Mutating a minibinder against the transcription elongation factor GreA

The target, bacterial GreA: MQTIPMTVAGSKALEVELLNLKDIERPRIVEEIATARAHGDLKENAEYHAAKEEQGFIEGRIKEIQSKLSCMQVIDVSKLNQDGRCVFGTTVTLMNLTDECEIIYQIVGEDEADISQKKISCHSPIASSIMGNEEGDEVTVKAPKGDIVYEILEVQYI

The starting binder, 68 residues long: DREARRYLRQARRYAARFRRAFRAGAPRRQLRRLLRLIRRALERARGAPSREYREAVREYERLVRLVQ

Modelled complex:
Amino acid sequence: MQTIPMTVAGSKALEVELLNLKDIERPRIVEEIATARAHGDLKENAEYHAAKEEQGFIEGRIKEIQSKLSCMQVIDVSKLNQDGRCVFGTTVTLMNLTDECEIIYQIVGEDEADISQKKISCHSPIASSIMGNEEGDEVTVKAPKGDIVYEILEVQYI
Amino acid sequence: DREARRYLRQARRYAARFRRAFRAGAPRRQLRRLLRLIRRALERARGAPSREYREAVREYERLVRLVQ
């Protein structure tokens, strides 16, 4: 059985979402379906069909989260050997050597990726290229617009 | 020349990080790792203006003595 890495924060977020879906959203949609049926017995009831579609999304998401929680390995970076290497869950400060711009990314699981929050998938081109490298290393990342060289300025286990 | 100045800035950045870690009582192994980063950046900065380069080398030497 393969395990999927996930950060502590990511696993907690999934657990919170699962509880909300099971305790709040699922009961809500069940009641909406019952209400829609009470307004009419005709099978062309738009309110009923919309509620059934939403129920399908809610149940699908519940199953998806349960599957992920059953396969995940939660990795707490604070408990790792903090030797300056980029590993899963670490927060890495990179400098693009061409334009000298700095950026900070946290390396996270595929399901946690969110570029607007500076979280990149451990499978992304940047994360894949820097994994295992340490502070001070220069790493070339192949990108569609050409190669980009980054220096790893700092690795934080936070 | 531009590249060397960048590495000089990086050496100063690692030195500042060393000073913070030293004041916080960081393990000697961590301090030695930071010293290696400073030295590596200084080796890459040899084309930087002589005065600034020499000042950074003197700072590095002071930091080395703190770990000995």

The site is a patch of GreA strands and loops rich in acidic residues, including Asp83, Glu100, Glu135, Asp137, Glu138, Glu151 and Glu154. Among them lie the nonpolar Met95, Leu97 and Leu153. The starting binder faces this patch with helices 1 and 2, largely through arginines.

Nothing here is measured: the structures are predictions, and each outcome is computed from the modelled interface. Every step is compared with the parent, the best design so far, and its mutations are carried forward only if they improve on it.

1. What does Arg17Leu do on binder helix 1? Arg17 forms a salt bridge with GreA Glu135 and rests against Glu154. Predicted binding is weaker, and the parent stays. The variant cannot be placed reliably on the target, so its contacts are unknown. Leucine is shorter and uncharged, and the loss of the ion pair is a likely cause.

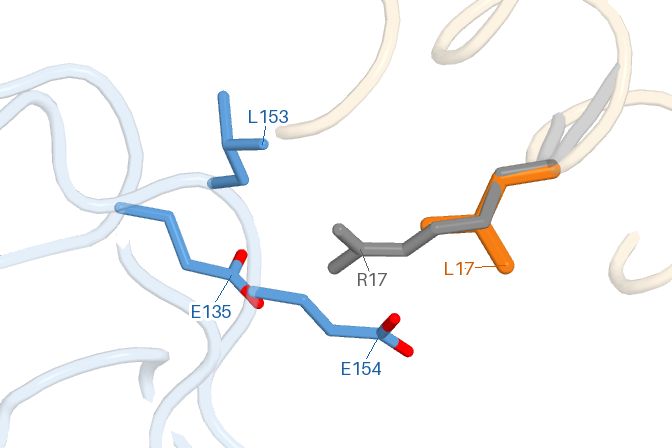
Arg17Leu laid onto the parent's pose, with the old side chain gray, the new one orange, and GreA Glu135, Leu153 and Glu154 blue. Only one of the repeated predictions is pictured each time, with dashes for its possible hydrogen bonds; the text goes by what most predictions agree on, which may be fewer bonds.

2. How does Arg40His fare on helix 2? The arginine pairs with the target's Asp137. The mutation weakens predicted binding and is dropped. No dependable bound arrangement emerges, but histidine has less reach and is mostly neutral, so it probably suits this acidic spot less well.

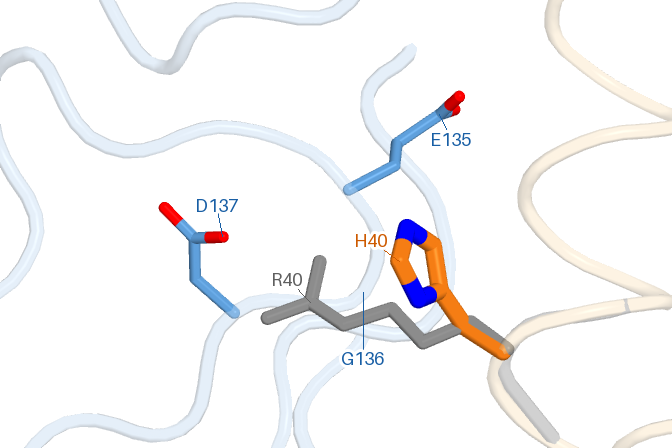
Arg40His overlaid on the parent's pose, near GreA Glu135, Gly136 and Asp137.

3. What follows from Arg6Trp+Arg40Tyr? Arg6, on helix 1, lies against GreA Met95, Leu97 and Glu100 and forms a salt bridge with the last, while Arg40 pairs with Asp137. Binding is predicted to be weaker, so neither mutation is kept. The new contacts are uncertain. Trading positive charges for bulky rings plausibly reduces attraction to the site, though each mutation's share is unknown.

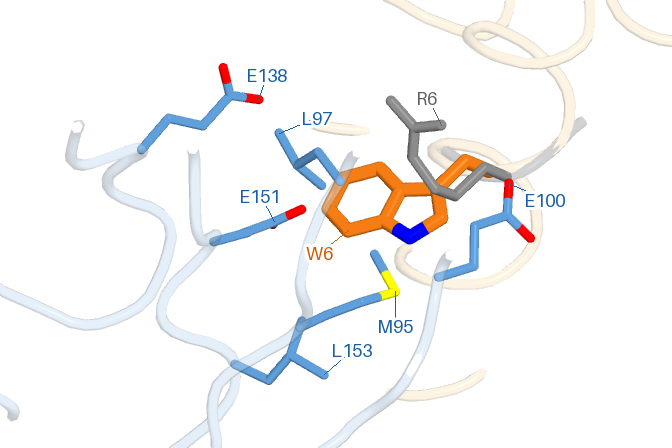
Arg6Trp overlaid on the parent's pose, with GreA residues including Met95, Leu97 and Glu100.

4. What happens with Leu37Glu+Arg44Glu, both on helix 2? Leu37 touches the target's Glu135, and Arg44 makes a salt bridge with its Glu138. The pair gives weaker predicted binding and is set aside. The model settles on no clear placement, perhaps because both new carboxylates would face negative charges on GreA.

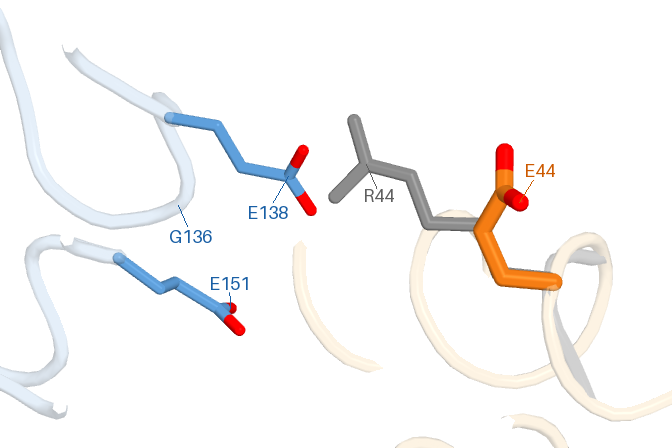
Arg44Glu overlaid on the parent's pose, near GreA Gly136, Glu138 and Glu151.

5. What is the effect of Ala41His+Glu55Ala? Neither Ala41 on helix 2 nor Glu55 on helix 3 makes consistent contact with the target. Predicted binding is stronger, and this design becomes the parent. His41 lies against GreA Glu151 and hydrogen bonds to it, while Ala55 stays out of the interface. The binder's Tyr14 also gains a hydrogen bond to Glu151, and its Arg6 loses the salt bridge to Glu100. Histidine seems the likelier contributor, but removing a negative charge could also help against an acidic target.

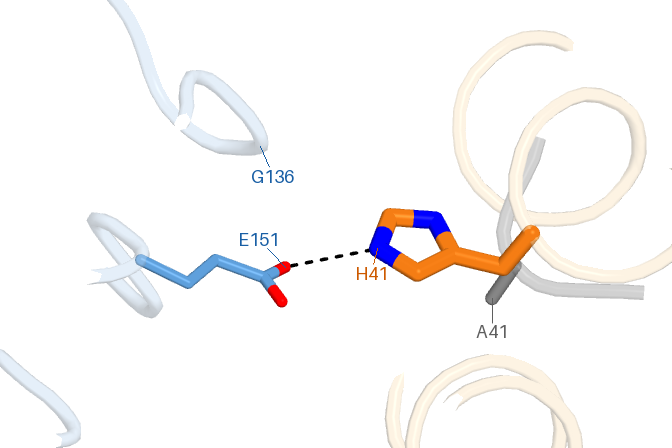
Ala41His beside GreA Gly136 and Glu151.

6. How does helix 1 respond to Arg6Ile+Arg13Tyr? Arg6 now hydrogen bonds to the backbone of GreA Leu97 and still rests on Met95, Leu97 and Glu100; Arg13 pairs with Glu102. Predicted binding is far weaker, leaving the parent in place. The variant has no trustworthy bound position. Lost polar contacts may be responsible, but this step cannot assign the loss to either mutation.

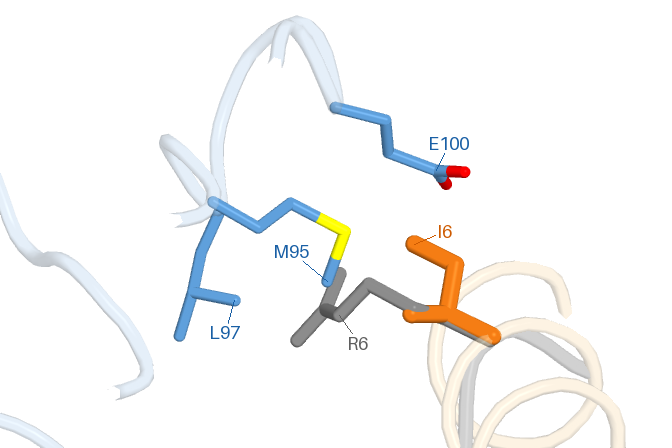
Arg6Ile overlaid on the parent's pose, near GreA Met95, Leu97 and Glu100.

7. What about Arg6Met alone? It replaces the same arginine, with its packing and its hydrogen bond to the target's Leu97 backbone. The result is much weaker predicted binding, and Arg6 stays. New contacts cannot be read with confidence. Methionine is long and flexible but has no charge or side-chain hydrogen bond donor, so this particular parent may lean on those features of arginine.

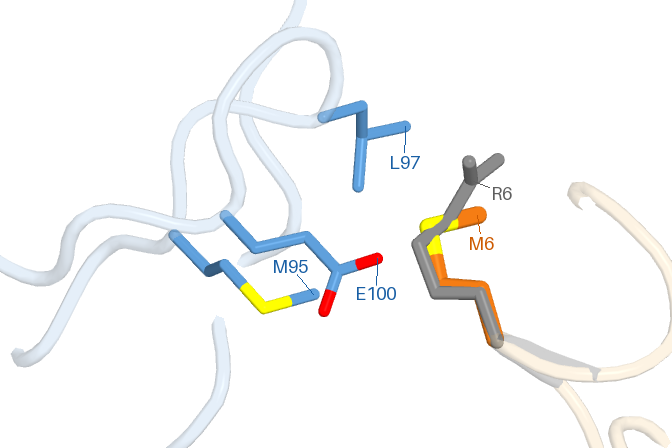
Arg6Met overlaid on the parent's pose, near GreA Met95, Leu97 and Glu100.

8. Where does Arg17Ala+Arg33Lys lead? Arg17 on helix 1 and Arg33 on helix 2 both form salt bridges with GreA Glu135, and Arg17 also touches Glu154. Modelled binding is far weaker, and the pair is discarded. How the variant would sit is unclear. Alanine cannot pair with Glu135, and lysine keeps the charge with a different hydrogen bonding geometry, so either could contribute.

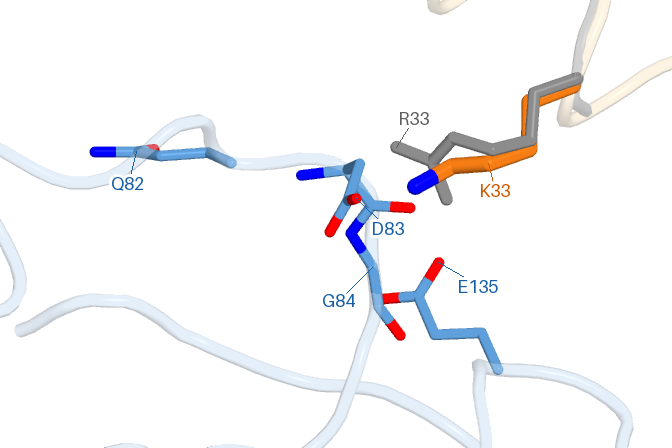
Arg33Lys overlaid on the parent's pose, near GreA Gln82, Asp83, Gly84 and Glu135.

9. What comes of Tyr14Asn+Leu37Phe? Tyr14, on helix 1, hydrogen bonds to the target's Glu151 and to its backbone at Leu153, while Leu37 lies against Glu135. The parent stands, because predicted binding is much weaker. No reliable complex is obtained. Asparagine may be too short to reach tyrosine's partners, and phenylalanine may crowd the surface near Glu135.

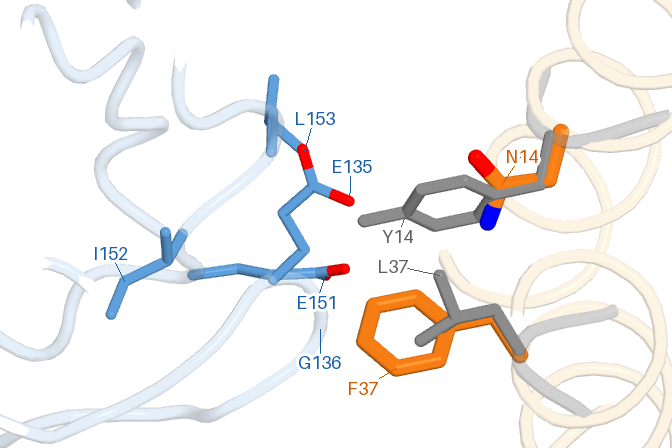
Tyr14Asn+Leu37Phe overlaid on the parent's pose, with GreA residues including Glu135, Glu151 and Leu153.

10. How does Arg2His+Tyr7Arg turn out? Both sit early in helix 1, where Arg2 has no lasting target contact and Tyr7 hydrogen bonds to GreA Glu138. Binding is predicted to be far weaker, and neither mutation is retained. The binder's placement becomes uncertain. Arginine might seem a natural partner for Glu138, but the shape of the tyrosine may matter more than added charge there. An effect of Arg2His cannot be excluded.

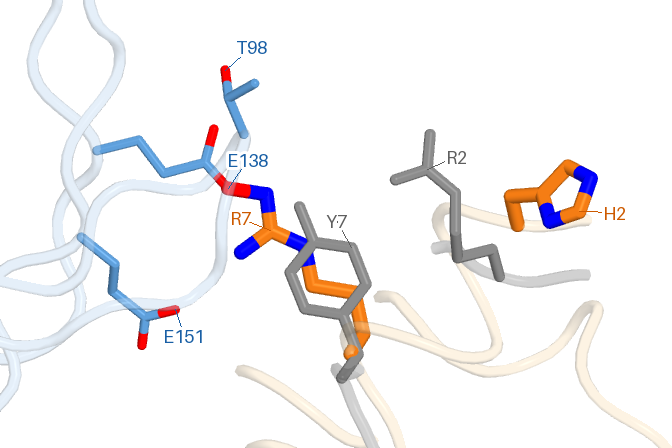
Arg2His+Tyr7Arg with GreA Thr98, Glu138 and Glu151.

11. What does Arg2Glu+Arg40Met bring? Arg2 has no regular partner, and in this parent Arg40 only grazes the target's Glu135, Gly136 and Asp137. Predicted binding weakens sharply, so the parent is unchanged. The variant finds no well-defined position, and the sparse old contacts do not explain so large a loss. One possibility is longer-range electrostatics, since the binder loses positive charge and gains a carboxylate.

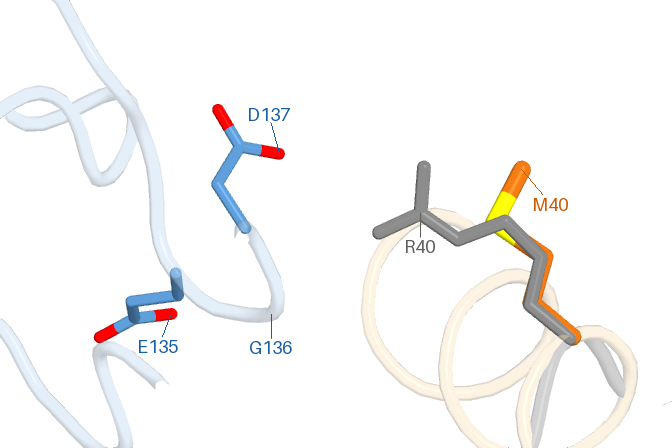
Arg40Met overlaid on the parent's pose, near GreA Glu135, Gly136 and Asp137.

12. What happens when helix 1 takes Gln10Leu+Arg13Tyr? Gln10 touches GreA Met95 and hydrogen bonds to Glu151, and Arg13 forms a salt bridge with Glu102. Predicted binding is stronger, making this the new parent. Those polar links give way to packing, with Leu10 against Met95 and Glu151, and Tyr13 against Leu153. The binder's Tyr14 trades its hydrogen bond to the Leu153 backbone for packing on that residue, and Arg17 picks up a bond to that backbone. Better coverage of the site's nonpolar residues probably explains the gain, which belongs to the pair together.

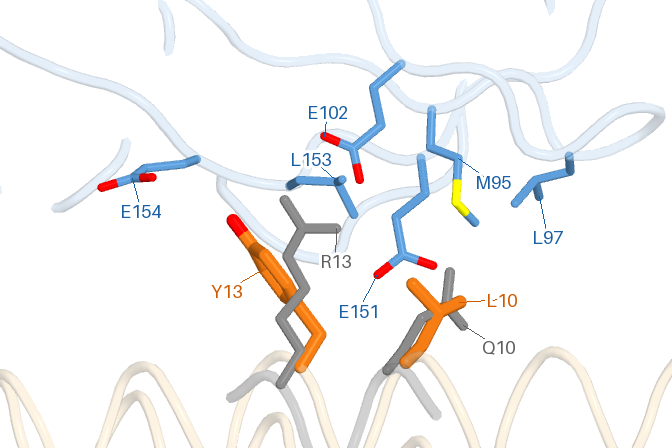
Gln10Leu+Arg13Tyr with GreA residues including Met95, Glu102, Glu151 and Leu153.

13. How does Glu43Gly affect the design? Glu43, on helix 2, has no persistent contact with GreA. Predicted binding is about the same, and the parent keeps its glutamate. Glycine does not engage the target either. It often destabilizes helices, but no net cost shows here.

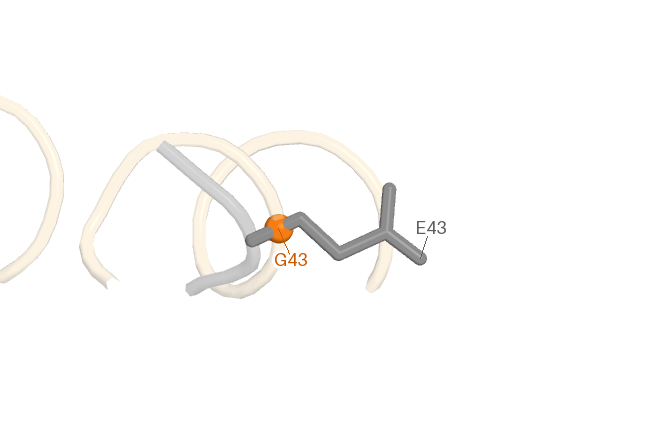
Glu43Gly, with no target residue close enough to be drawn.

14. What does Arg6Met do in the present parent? Arg6 still rests on GreA Met95, Leu97 and Glu100 and bonds to the Leu97 backbone. This time predicted binding is essentially unchanged, and the mutation is not adopted. Met6 keeps the packing without the hydrogen bond. The contrast with step 7 suggests that Leu10 and Tyr13 now hold helix 1 well enough to make arginine's polar tip dispensable.

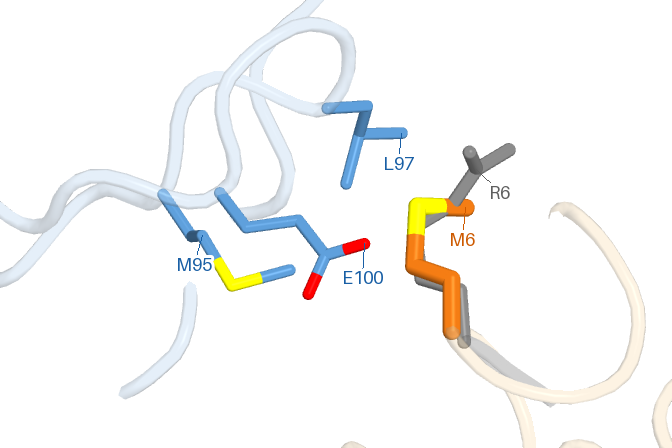
Arg6Met beside GreA Met95, Leu97 and Glu100.

15. What results from Tyr13Met+Arg17Tyr? Tyr13 lies on the target's Leu153, while Arg17 pairs with Glu135, bonds to the Leu153 backbone and touches Glu154. Computed binding is far weaker, and both mutations are dropped. The model is too uncertain to give new contacts. Losing Arg17 is a plausible cause, given step 1, though Met13 may add to the damage.

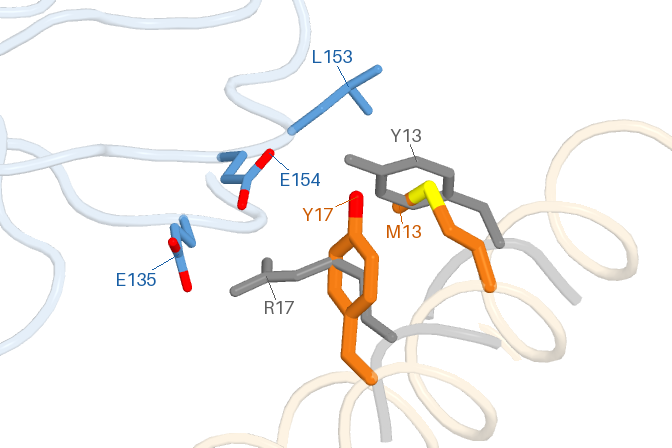
Tyr13Met+Arg17Tyr with GreA Glu135, Leu153 and Glu154.

16. How does Leu37Ile fare on helix 2? The leucine rests against GreA Glu135. Predicted binding is stronger, and the mutation is kept. Ile37 touches the same residue, and the binder's Tyr14 gains packing against the target's Glu151. Moving the side chain's branch point may subtly adjust the fit, but the contacts alone do not settle the reason.

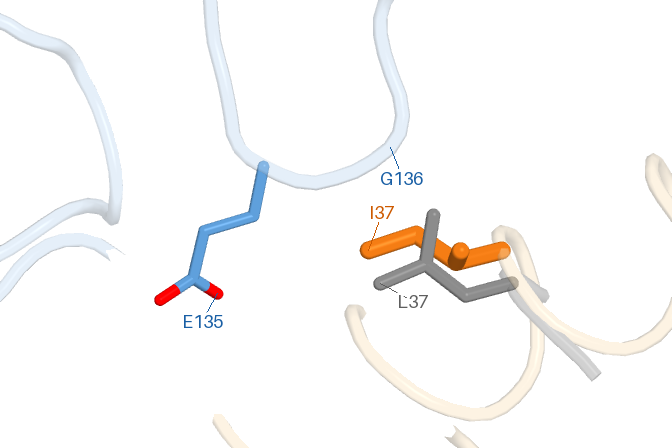
Leu37Ile beside GreA Glu135 and Gly136.

The best design overall comes from step 16. It carries Gln10Leu+Arg13Tyr+Leu37Ile+Ala41His+Glu55Ala, has a confidently modelled interface, and is predicted to bind far more strongly than the starting binder.

Its sequence: DREARRYLRLARYYAARFRRAFRAGAPRRQLRRLLRIIRRHLERARGAPSREYRAAVREYERLVRLVQ

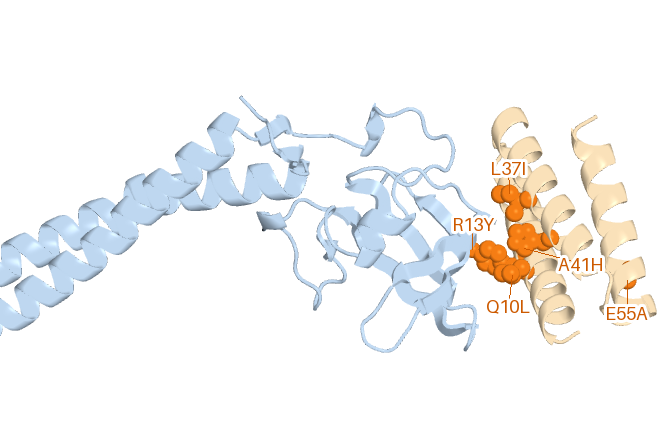
The whole final complex, with GreA pale blue, the binder pale orange, and side chains that differ from the start as orange spheres.

What does GreA want from a binder? The predictions favor positive charge spread around a closely packed centre. Binder Arg9 pairs with GreA Glu100, Arg17 and Arg33 with Glu135, Arg40 with Asp137, and Arg44 with Glu138. Arginines also reach the target's backbone: Arg6 at Leu97, Arg17 at Leu153, Arg33 at Asp83 and Arg40 at Gly136. The case for arginine is clearest at binder positions 17 and 40, where single mutations weaken predicted binding. Position 6 accepts methionine in the parent that has Leu10 and Tyr13, but not in the earlier one.

At the centre, the models favor nonpolar or aromatic side chains at binder positions 10 and 13, covering GreA Met95 and Leu153, and isoleucine over leucine at position 37. Rings that can hydrogen bond suit the nearby carboxylates, with binder Tyr14 and His41 meeting Glu151, and Tyr7 meeting Glu138. Apart from Ile37, these preferences rest on paired mutations and modelled contacts.

The predictions argue against acidic residues on the contacting face of helix 2, against replacing Arg17 or Arg40 with neutral side chains, and, less certainly, against giving up Tyr7 or Tyr14. They do not favor preserving every salt bridge, since the one from binder position 13 can be given up when new packing takes its place.